The target is a bacterial D-isomer specific 2-hydroxyacid dehydrogenase catalytic domain-containing protein, possibly just one domain of it.

Target sequence: MELYFADAIGPDYVEVLESQGHRCVVATTGTKKDLSQHLATAEVLIVRSTSVTREMIEAAPQLGLIVRAGAGTDTIDVDAASEYGIYVATCQAKTLWLLPS

Starting antibody Fv, with heavy (HC) and light (LC) chains each numbered sequentially: VH: EVQLQESGPSLVKPSQTLSLTCSVTGDSITSDIWSWIRKFPGNKLEYMGYINSEGGTYYHPSLKSRISITRDTSKNQYYLQLNSVTTEDTATYYCARQDFDYWGQGTSVTVSS VL: DIVLTQSPATLSVTPGDSVSLSCRASQSLDNFLHWYQQKSHESPRLLIKYAKLRASGIPSRFSGSGSGTDFTLSINSVETEDFGMYFCQQSYDLPLTFGGGTKLEIK

Structure prediction before any mutation:
Amino acid sequence: MELYFADAIGPDYVEVLESQGHRCVVATTGTKKDLSQHLATAEVLIVRSTSVTREMIEAAPQLGLIVRAGAGTDTIDVDAASEYGIYVATCQAKTLWLLPS
Amino acid sequence: EVQLQESGPSLVKPSQTLSLTCSVTGDSITSDIWSWIRKFPGNKLEYMGYINSEGGTYYHPSLKSRISITRDTSKNQYYLQLNSVTTEDTATYYCARQDFDYWGQGTSVTVSS
Amino acid sequence: DIVLTQSPATLSVTPGDSVSLSCRASQSLDNFLHWYQQKSHESPRLLIKYAKLRASGIPSRFSGSGSGTDFTLSINSVETEDFGMYFCQQSYDLPLTFGGGTKLEIK
């Protein structure tokens, strides 16, 4: 699967997911240009503090899952995610490598 | 709770190197992008650059010849070095997490002979 | 560099007034525009992200609007703790840039 990390949450998680056959892309700055390059092909979006707006969801036609490394979904437009058939999950950052493929 | 704190000298002489430390608690510096910002007299804010989770750096083009941002992951600290300072580098310097939801308290630096 | 022009430079108001602060960009930012408050001797405080989304803990009297090149921060019924500097900042492209600020002061 192609995972886009809009927030960097540590190289260990990326290493584990790549060893499981996933392609991980980590944001360098979180700018629009950085996001635009990667959202178009992302299947999973991983955020920590970055807000996930309707515009971001609309720019991500392959997106099936948004994971927030933190408590709650207050930074995610869950109505937009529901409209596009995208699952939203939360977890502590230390458990990210336990995500189902 | 993420907390950032700047430390370093408050007075630097022209032509010397300004060296500042940002100490981070409540988060690992390898798990986000960490920035330096300064505010000049007159309330102008300037983004100086970052160090990212992999240790890659970005520097503002106007500073690129004089700036270095480094880190020590074992101390959970990252650093600013600004070489060949002039009085125009007099400012309050902030460290901040990239989406700028957490800032240090700021440290005032005066460049004067 | 993307230039952000804030107006007015200074806004003098009485508590209870409603105000709007303008930020205009030298190019389209879509919604990659954020607002900060900075009081004397304090660090900047994130108010609004992505033009319209209030940051955690920010009172509902603060709201943001606009997209593209023209953005507005609105404060409905200004309170005494709201006086200080207000900055916009873009995250569309590097380098990240800030506006020149608007000072909100008591009349």

Every structure and outcome here is a computed prediction, not a lab measurement.

Q: Is LC Y50W predicted to bind better than the starting baseline, worse, or the same?

A: Worse. LC Y50, in CDR-L2, lies against target S51, T53 and M56. With tryptophan, the candidate has no reliable modelled pose, so we can only guess that the larger ring fits poorly.

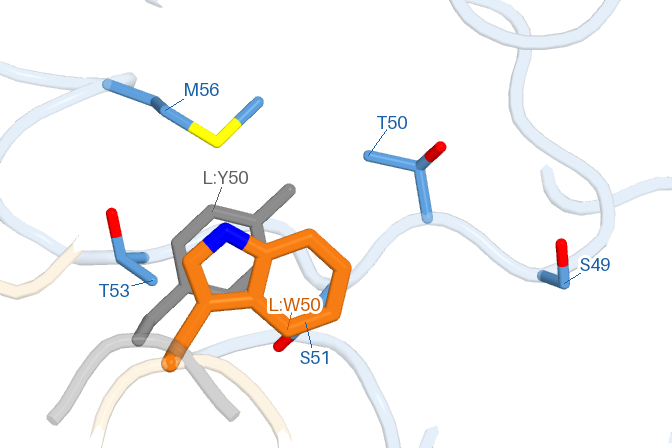
LC Y50W near target S51, T53 and M56, with the old side chain gray, the new one orange and target residues blue. Only one of the repeated predictions is pictured each time, with dashes for its possible hydrogen bonds; the discussion ignores those that don't recur across predictions.

Q: Would you expect LC D93N+L94V to help the binder engage?

A: No, it should hinder engagement. In CDR-L3, D93 forms a salt bridge with target K33, while L94 rests against target T29 and T31. The mutations remove a charge and shorten a hydrophobic side chain. Either could matter, and the resulting pose is too uncertain to interpret.

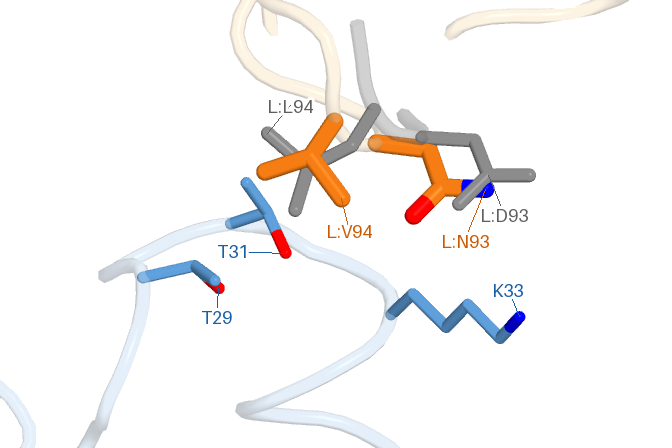
LC D93N+L94V with target T29, T31 and K33.

Q: How would you describe the predicted impact of LC D93Y on binding?

A: Negative, most likely. Again no dependable pose emerges. This time LC L94 is untouched, which suggests that the aspartate facing target K33 matters in itself.

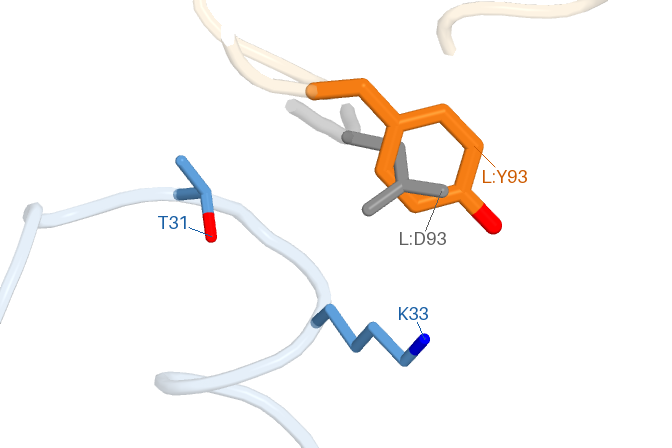
LC D93Y beside target T31 and K33.

Q: How does LC S91D compare with the baseline in the predictions?

A: It probably outperforms it by a wide margin. This CDR-L3 serine meets target K32 only through a backbone hydrogen bond. Aspartate keeps that bond and adds close contact and a salt bridge.

Target K32 also gains a salt bridge to HC D99 and loses one to LC D30, while LC Y92 forms a backbone bond with target K33. A well-placed negative charge seems to anchor the lysine between the two CDR3 loops. LC S91D joins the baseline.

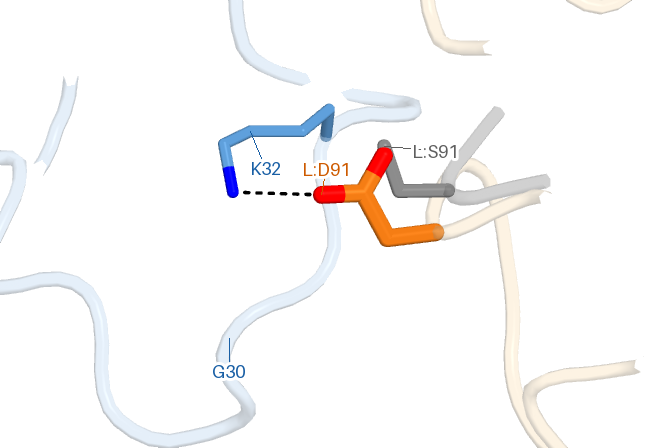
LC S91D with target G30 and K32.

Q: With HC Q98S, would predicted binding suffer?

A: No, it would hold steady. This CDR-H3 glutamine leans on target G30, and the shorter serine hardly reaches it. That contact appears to be worth little, and the baseline keeps glutamine.

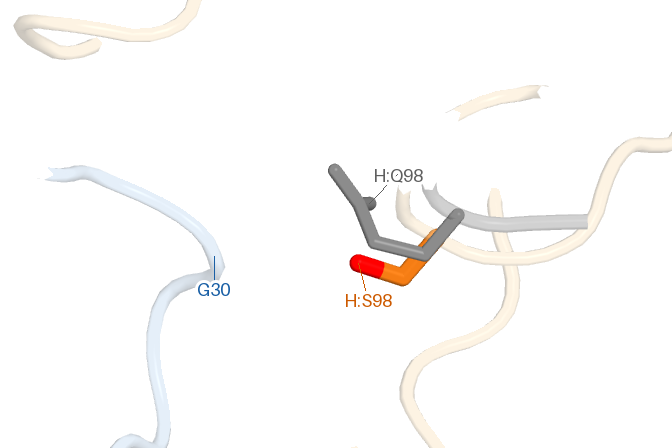
HC Q98S beside target G30.

Q: Is modelled binding enhanced by LC F32L?

A: No, diminished. The CDR-L1 phenylalanine contacts target K32 and L35, but leucine reaches only the lysine. A broad ring probably covers this helical patch better, and a new hydrogen bond from HC Q98 to target D7 does not make up the difference.

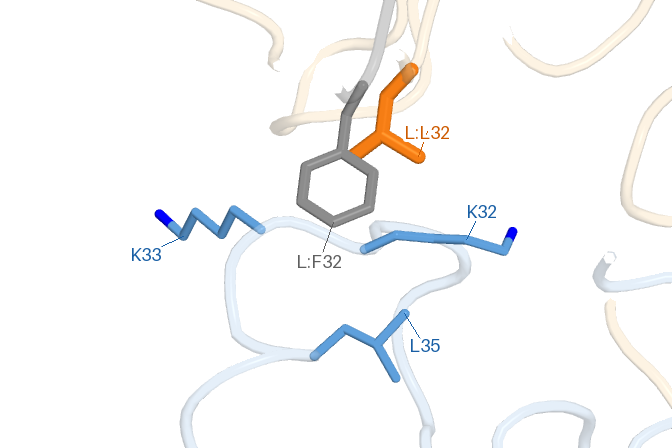
LC F32L with target K32, K33 and L35.

Q: Is HC D32L + LC F32Y predicted to be better, worse, or the same?

A: Better. HC D32, in CDR-H1, has a salt bridge with target R48 but sits close to the like-charged target D7. Leucine gives up both the attraction and the repulsion, nestles against those two residues, and makes a backbone hydrogen bond with target A8.

LC Y32 keeps a ring against target K32, trading the target L35 contact for a hydrogen bond to target S36. HC Q98 also bonds to target D7. The credit cannot be divided, and both mutations enter the baseline.

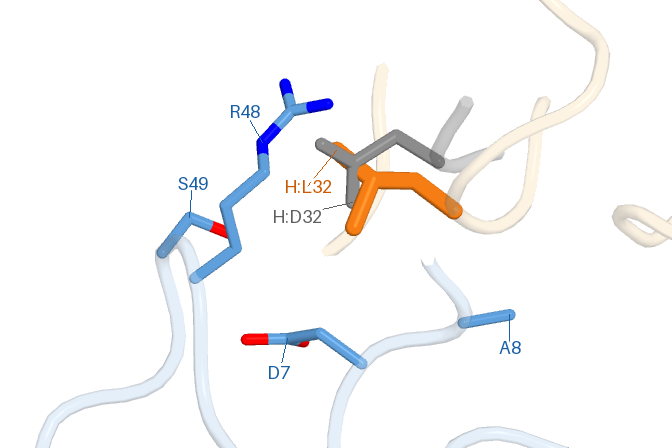
HC D32L among target D7, A8, R48 and S49.

Q: Would you expect LC Y32R+Y92N to help engagement?

A: No, it should hinder it badly. LC R32 hydrogen-bonds to the backbone of target G30 instead of to target S36, and puts a positive charge beside target K32. LC N92 loses the tyrosine's hold on target K33.

The salt bridge to target K32 from HC D99 also gives way to one from LC D30. Removing two rings and adding a like charge plausibly unsettles the lysine's pocket.

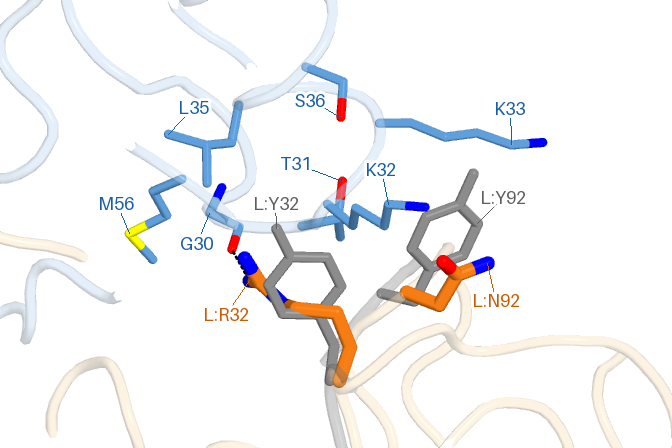
LC Y32R+Y92N around target G30, K32, K33 and S36.

Q: What is the predicted impact of HC L32D + LC D91S?

A: Strongly negative, most likely. Both positions revert to their starting residues. HC D32 only grazes target A8 and R48, and LC S91 keeps just its backbone bond to target K32. That lysine loses its bridges to LC D91 and HC D99, turning back to LC D30. The loss fits the earlier gain from LC S91D, though the HC reversion may contribute too.

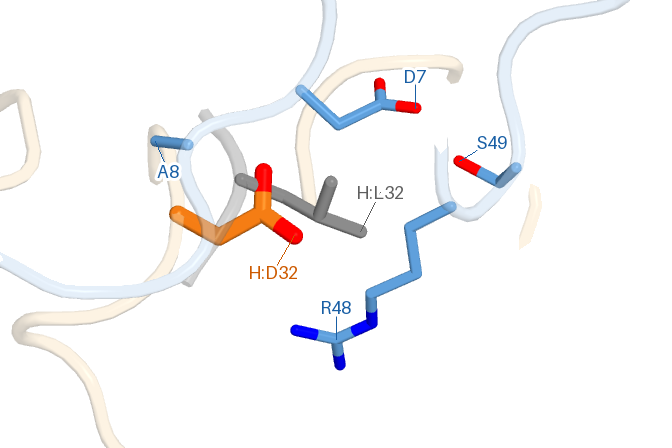
HC L32D near target D7, A8, R48 and S49.

Q: How is HC S53H + LC N31H expected to compare with the baseline?

A: It probably outperforms it. In CDR-H2, S53 scarcely reaches target A8, whereas histidine settles against target A8, V26 and T28. In CDR-L1, N31 hydrogen-bonds to target E55. Histidine there bonds to target T53 instead and lies against both residues.

Each ring appears to fill spare room at an edge of the interface, although neither is tested alone. Both carry forward.

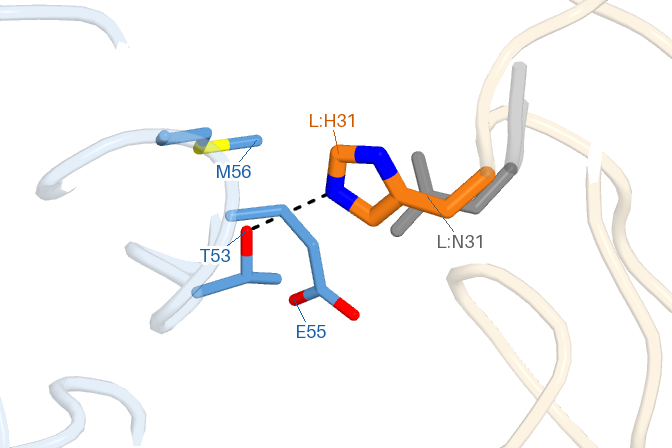
LC N31H with target T53, E55 and M56.

Q: Would predicted binding suffer with LC Y32P+Y50R?

A: Yes, severely. In the baseline, both tyrosines touch target K32 and M56. Proline retains only the lysine contact, while arginine merely brushes the surface that LC Y50 covers. Nearby, LC H31 lets go of target T53. The two rings seem to form a shared surface that these replacements cannot reproduce.

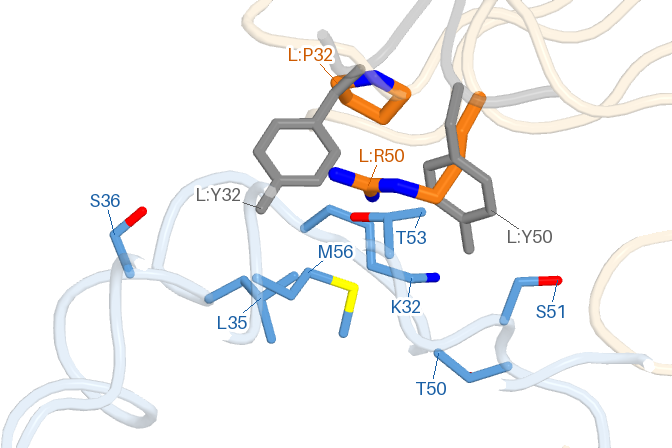
LC Y32P+Y50R with target K32, S36, S51, T53 and M56.

Q: Does HC L32F enhance modelled binding?

A: No, it is essentially unaltered. Phenylalanine still lies against target D7 and R48, and reaches target S49 while losing the backbone bond to target A8. The site apparently accepts either hydrophobic side chain. Leucine stays.

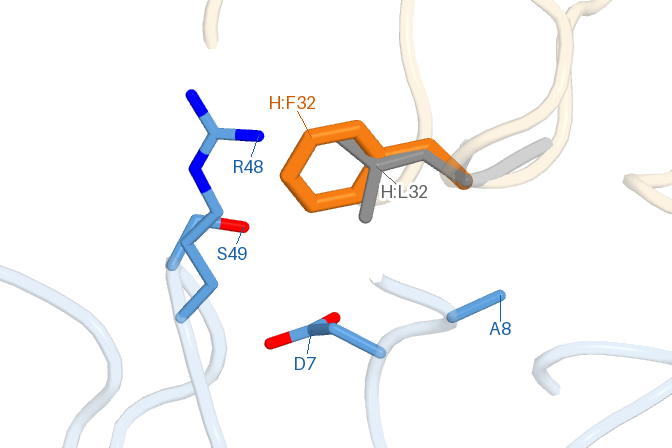
HC L32F among target D7, A8, R48 and S49.

Q: Is LC Y32H predicted to be better, worse, or the same?

A: Worse. Histidine stays against target K32 but loses the contact with target M56 and the hydrogen bond to target S36. Together with the leucine result, this suggests the position needs a larger ring such as that of phenylalanine or tyrosine.

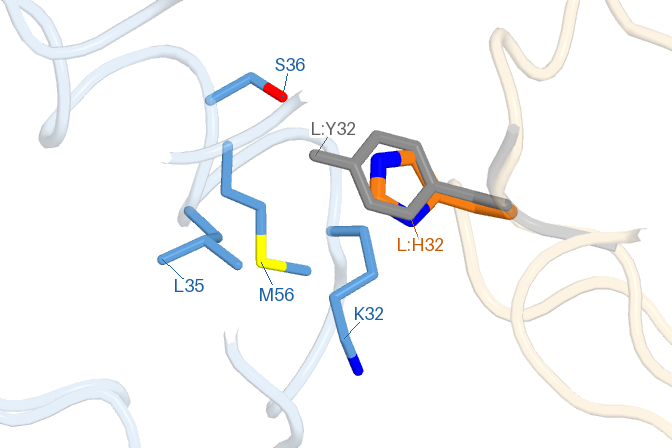
LC Y32H with target K32, L35, S36 and M56.

Q: Would you expect LC Y50K to help engagement?

A: No, it should hinder it greatly. Lysine still contacts target T53 and M56 and hydrogen-bonds to the backbone of target S51. However, it no longer touches target K32, and LC Y32 loses its bond to target S36.

A flexible, positive side chain is probably a poor substitute for a flat ring near the target's lysine. Since tryptophan also fares worse, the ring's size and shape seem to matter as well.

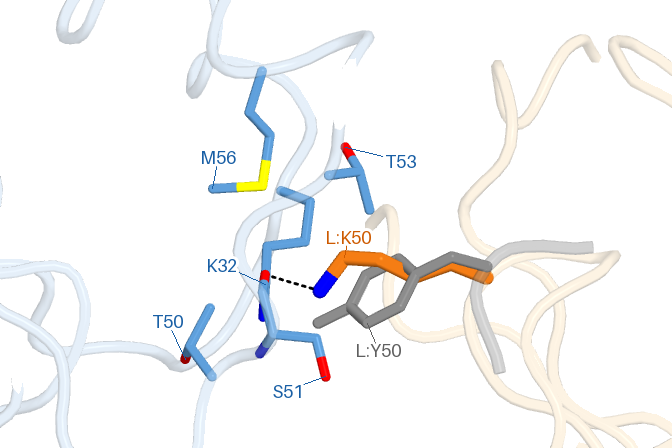
LC Y50K with target K32, S51, T53 and M56.

Q: How would you describe the predicted impact of LC D91W+D93H?

A: Very negative, most likely. Tryptophan preserves the backbone bond and close contact with target K32, but cannot form a salt bridge. Histidine makes only a glancing contact with target K33. Both lysines lose their CDR-L3 charge partners, and added bulk apparently cannot compensate.

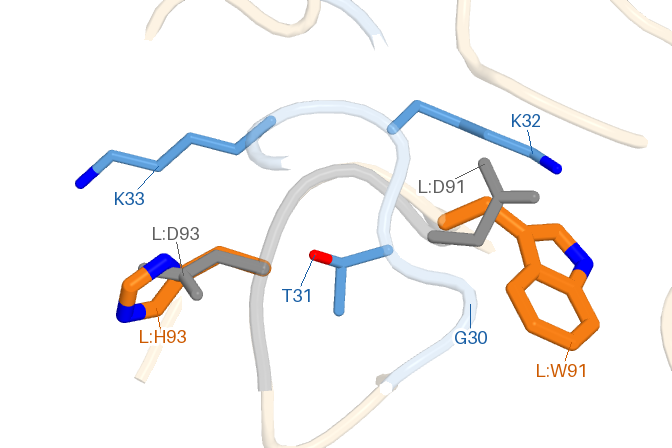
LC D91W+D93H facing target T31, K32 and K33.

Q: How does HC D99S compare with the baseline in the predictions?

A: It probably matches it. This CDR-H3 aspartate has a salt bridge with target K32 and a hydrogen bond to target T50, but also sits near the negative target D7. Serine gives up all three, so lost attraction and relieved repulsion may cancel. LC Y32 loses its bond to target S36 too, hinting that this bond is dispensable. The baseline keeps aspartate.

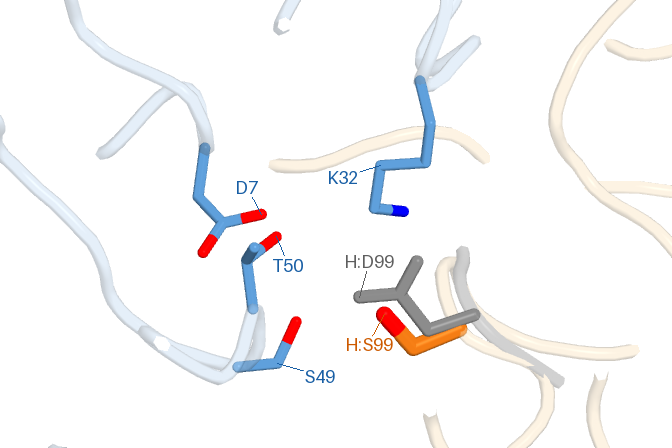
HC D99S with target D7, K32, S49 and T50.

The best design carries HC D32L+S53H and LC N31H+F32Y+S91D. It has a confidently modelled interface and is predicted to bind far better than the start.

Final sequence: VH: EVQLQESGPSLVKPSQTLSLTCSVTGDSITSLIWSWIRKFPGNKLEYMGYINHEGGTYYHPSLKSRISITRDTSKNQYYLQLNSVTTEDTATYYCARQDFDYWGQGTSVTVSS VL: DIVLTQSPATLSVTPGDSVSLSCRASQSLDHYLHWYQQKSHESPRLLIKYAKLRASGIPSRFSGSGSGTDFTLSINSVETEDFGMYFCQQDYDLPLTFGGGTKLEIK

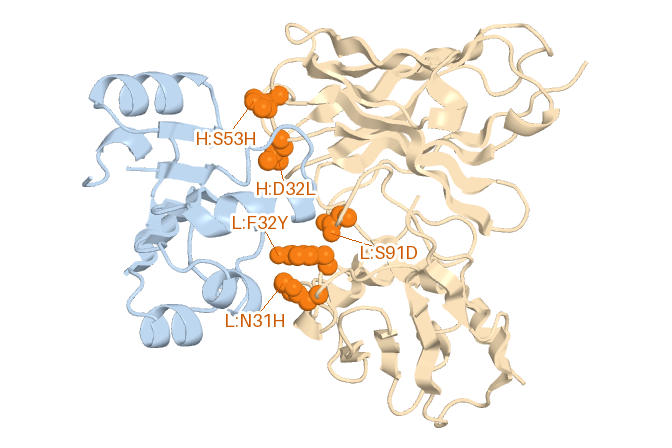
The final complex, with the target pale blue, the binder pale orange and side chains that differ from the start as orange spheres.

The predictions favor a binder built around target K32 and K33. Aspartates at LC 91 and LC 93 match their charges, with LC S91D giving the clearest single gain. Tyrosines at LC 32 and LC 50 flank target K32 and reach target M56. LC Y92 lies against both lysines, though it is only ever mutated alongside another residue.

At the edges, the predictions favor leucine or phenylalanine at HC 32, against target D7 and R48, and histidines at HC 53 and LC 31, though the gains here all come from paired mutations. HC 98 and HC 99 each tolerate serine.

They disfavor removing the CDR-L3 aspartates, shrinking the ring at LC 32, enlarging the one at LC 50, or replacing either ring with a positive side chain next to target K32.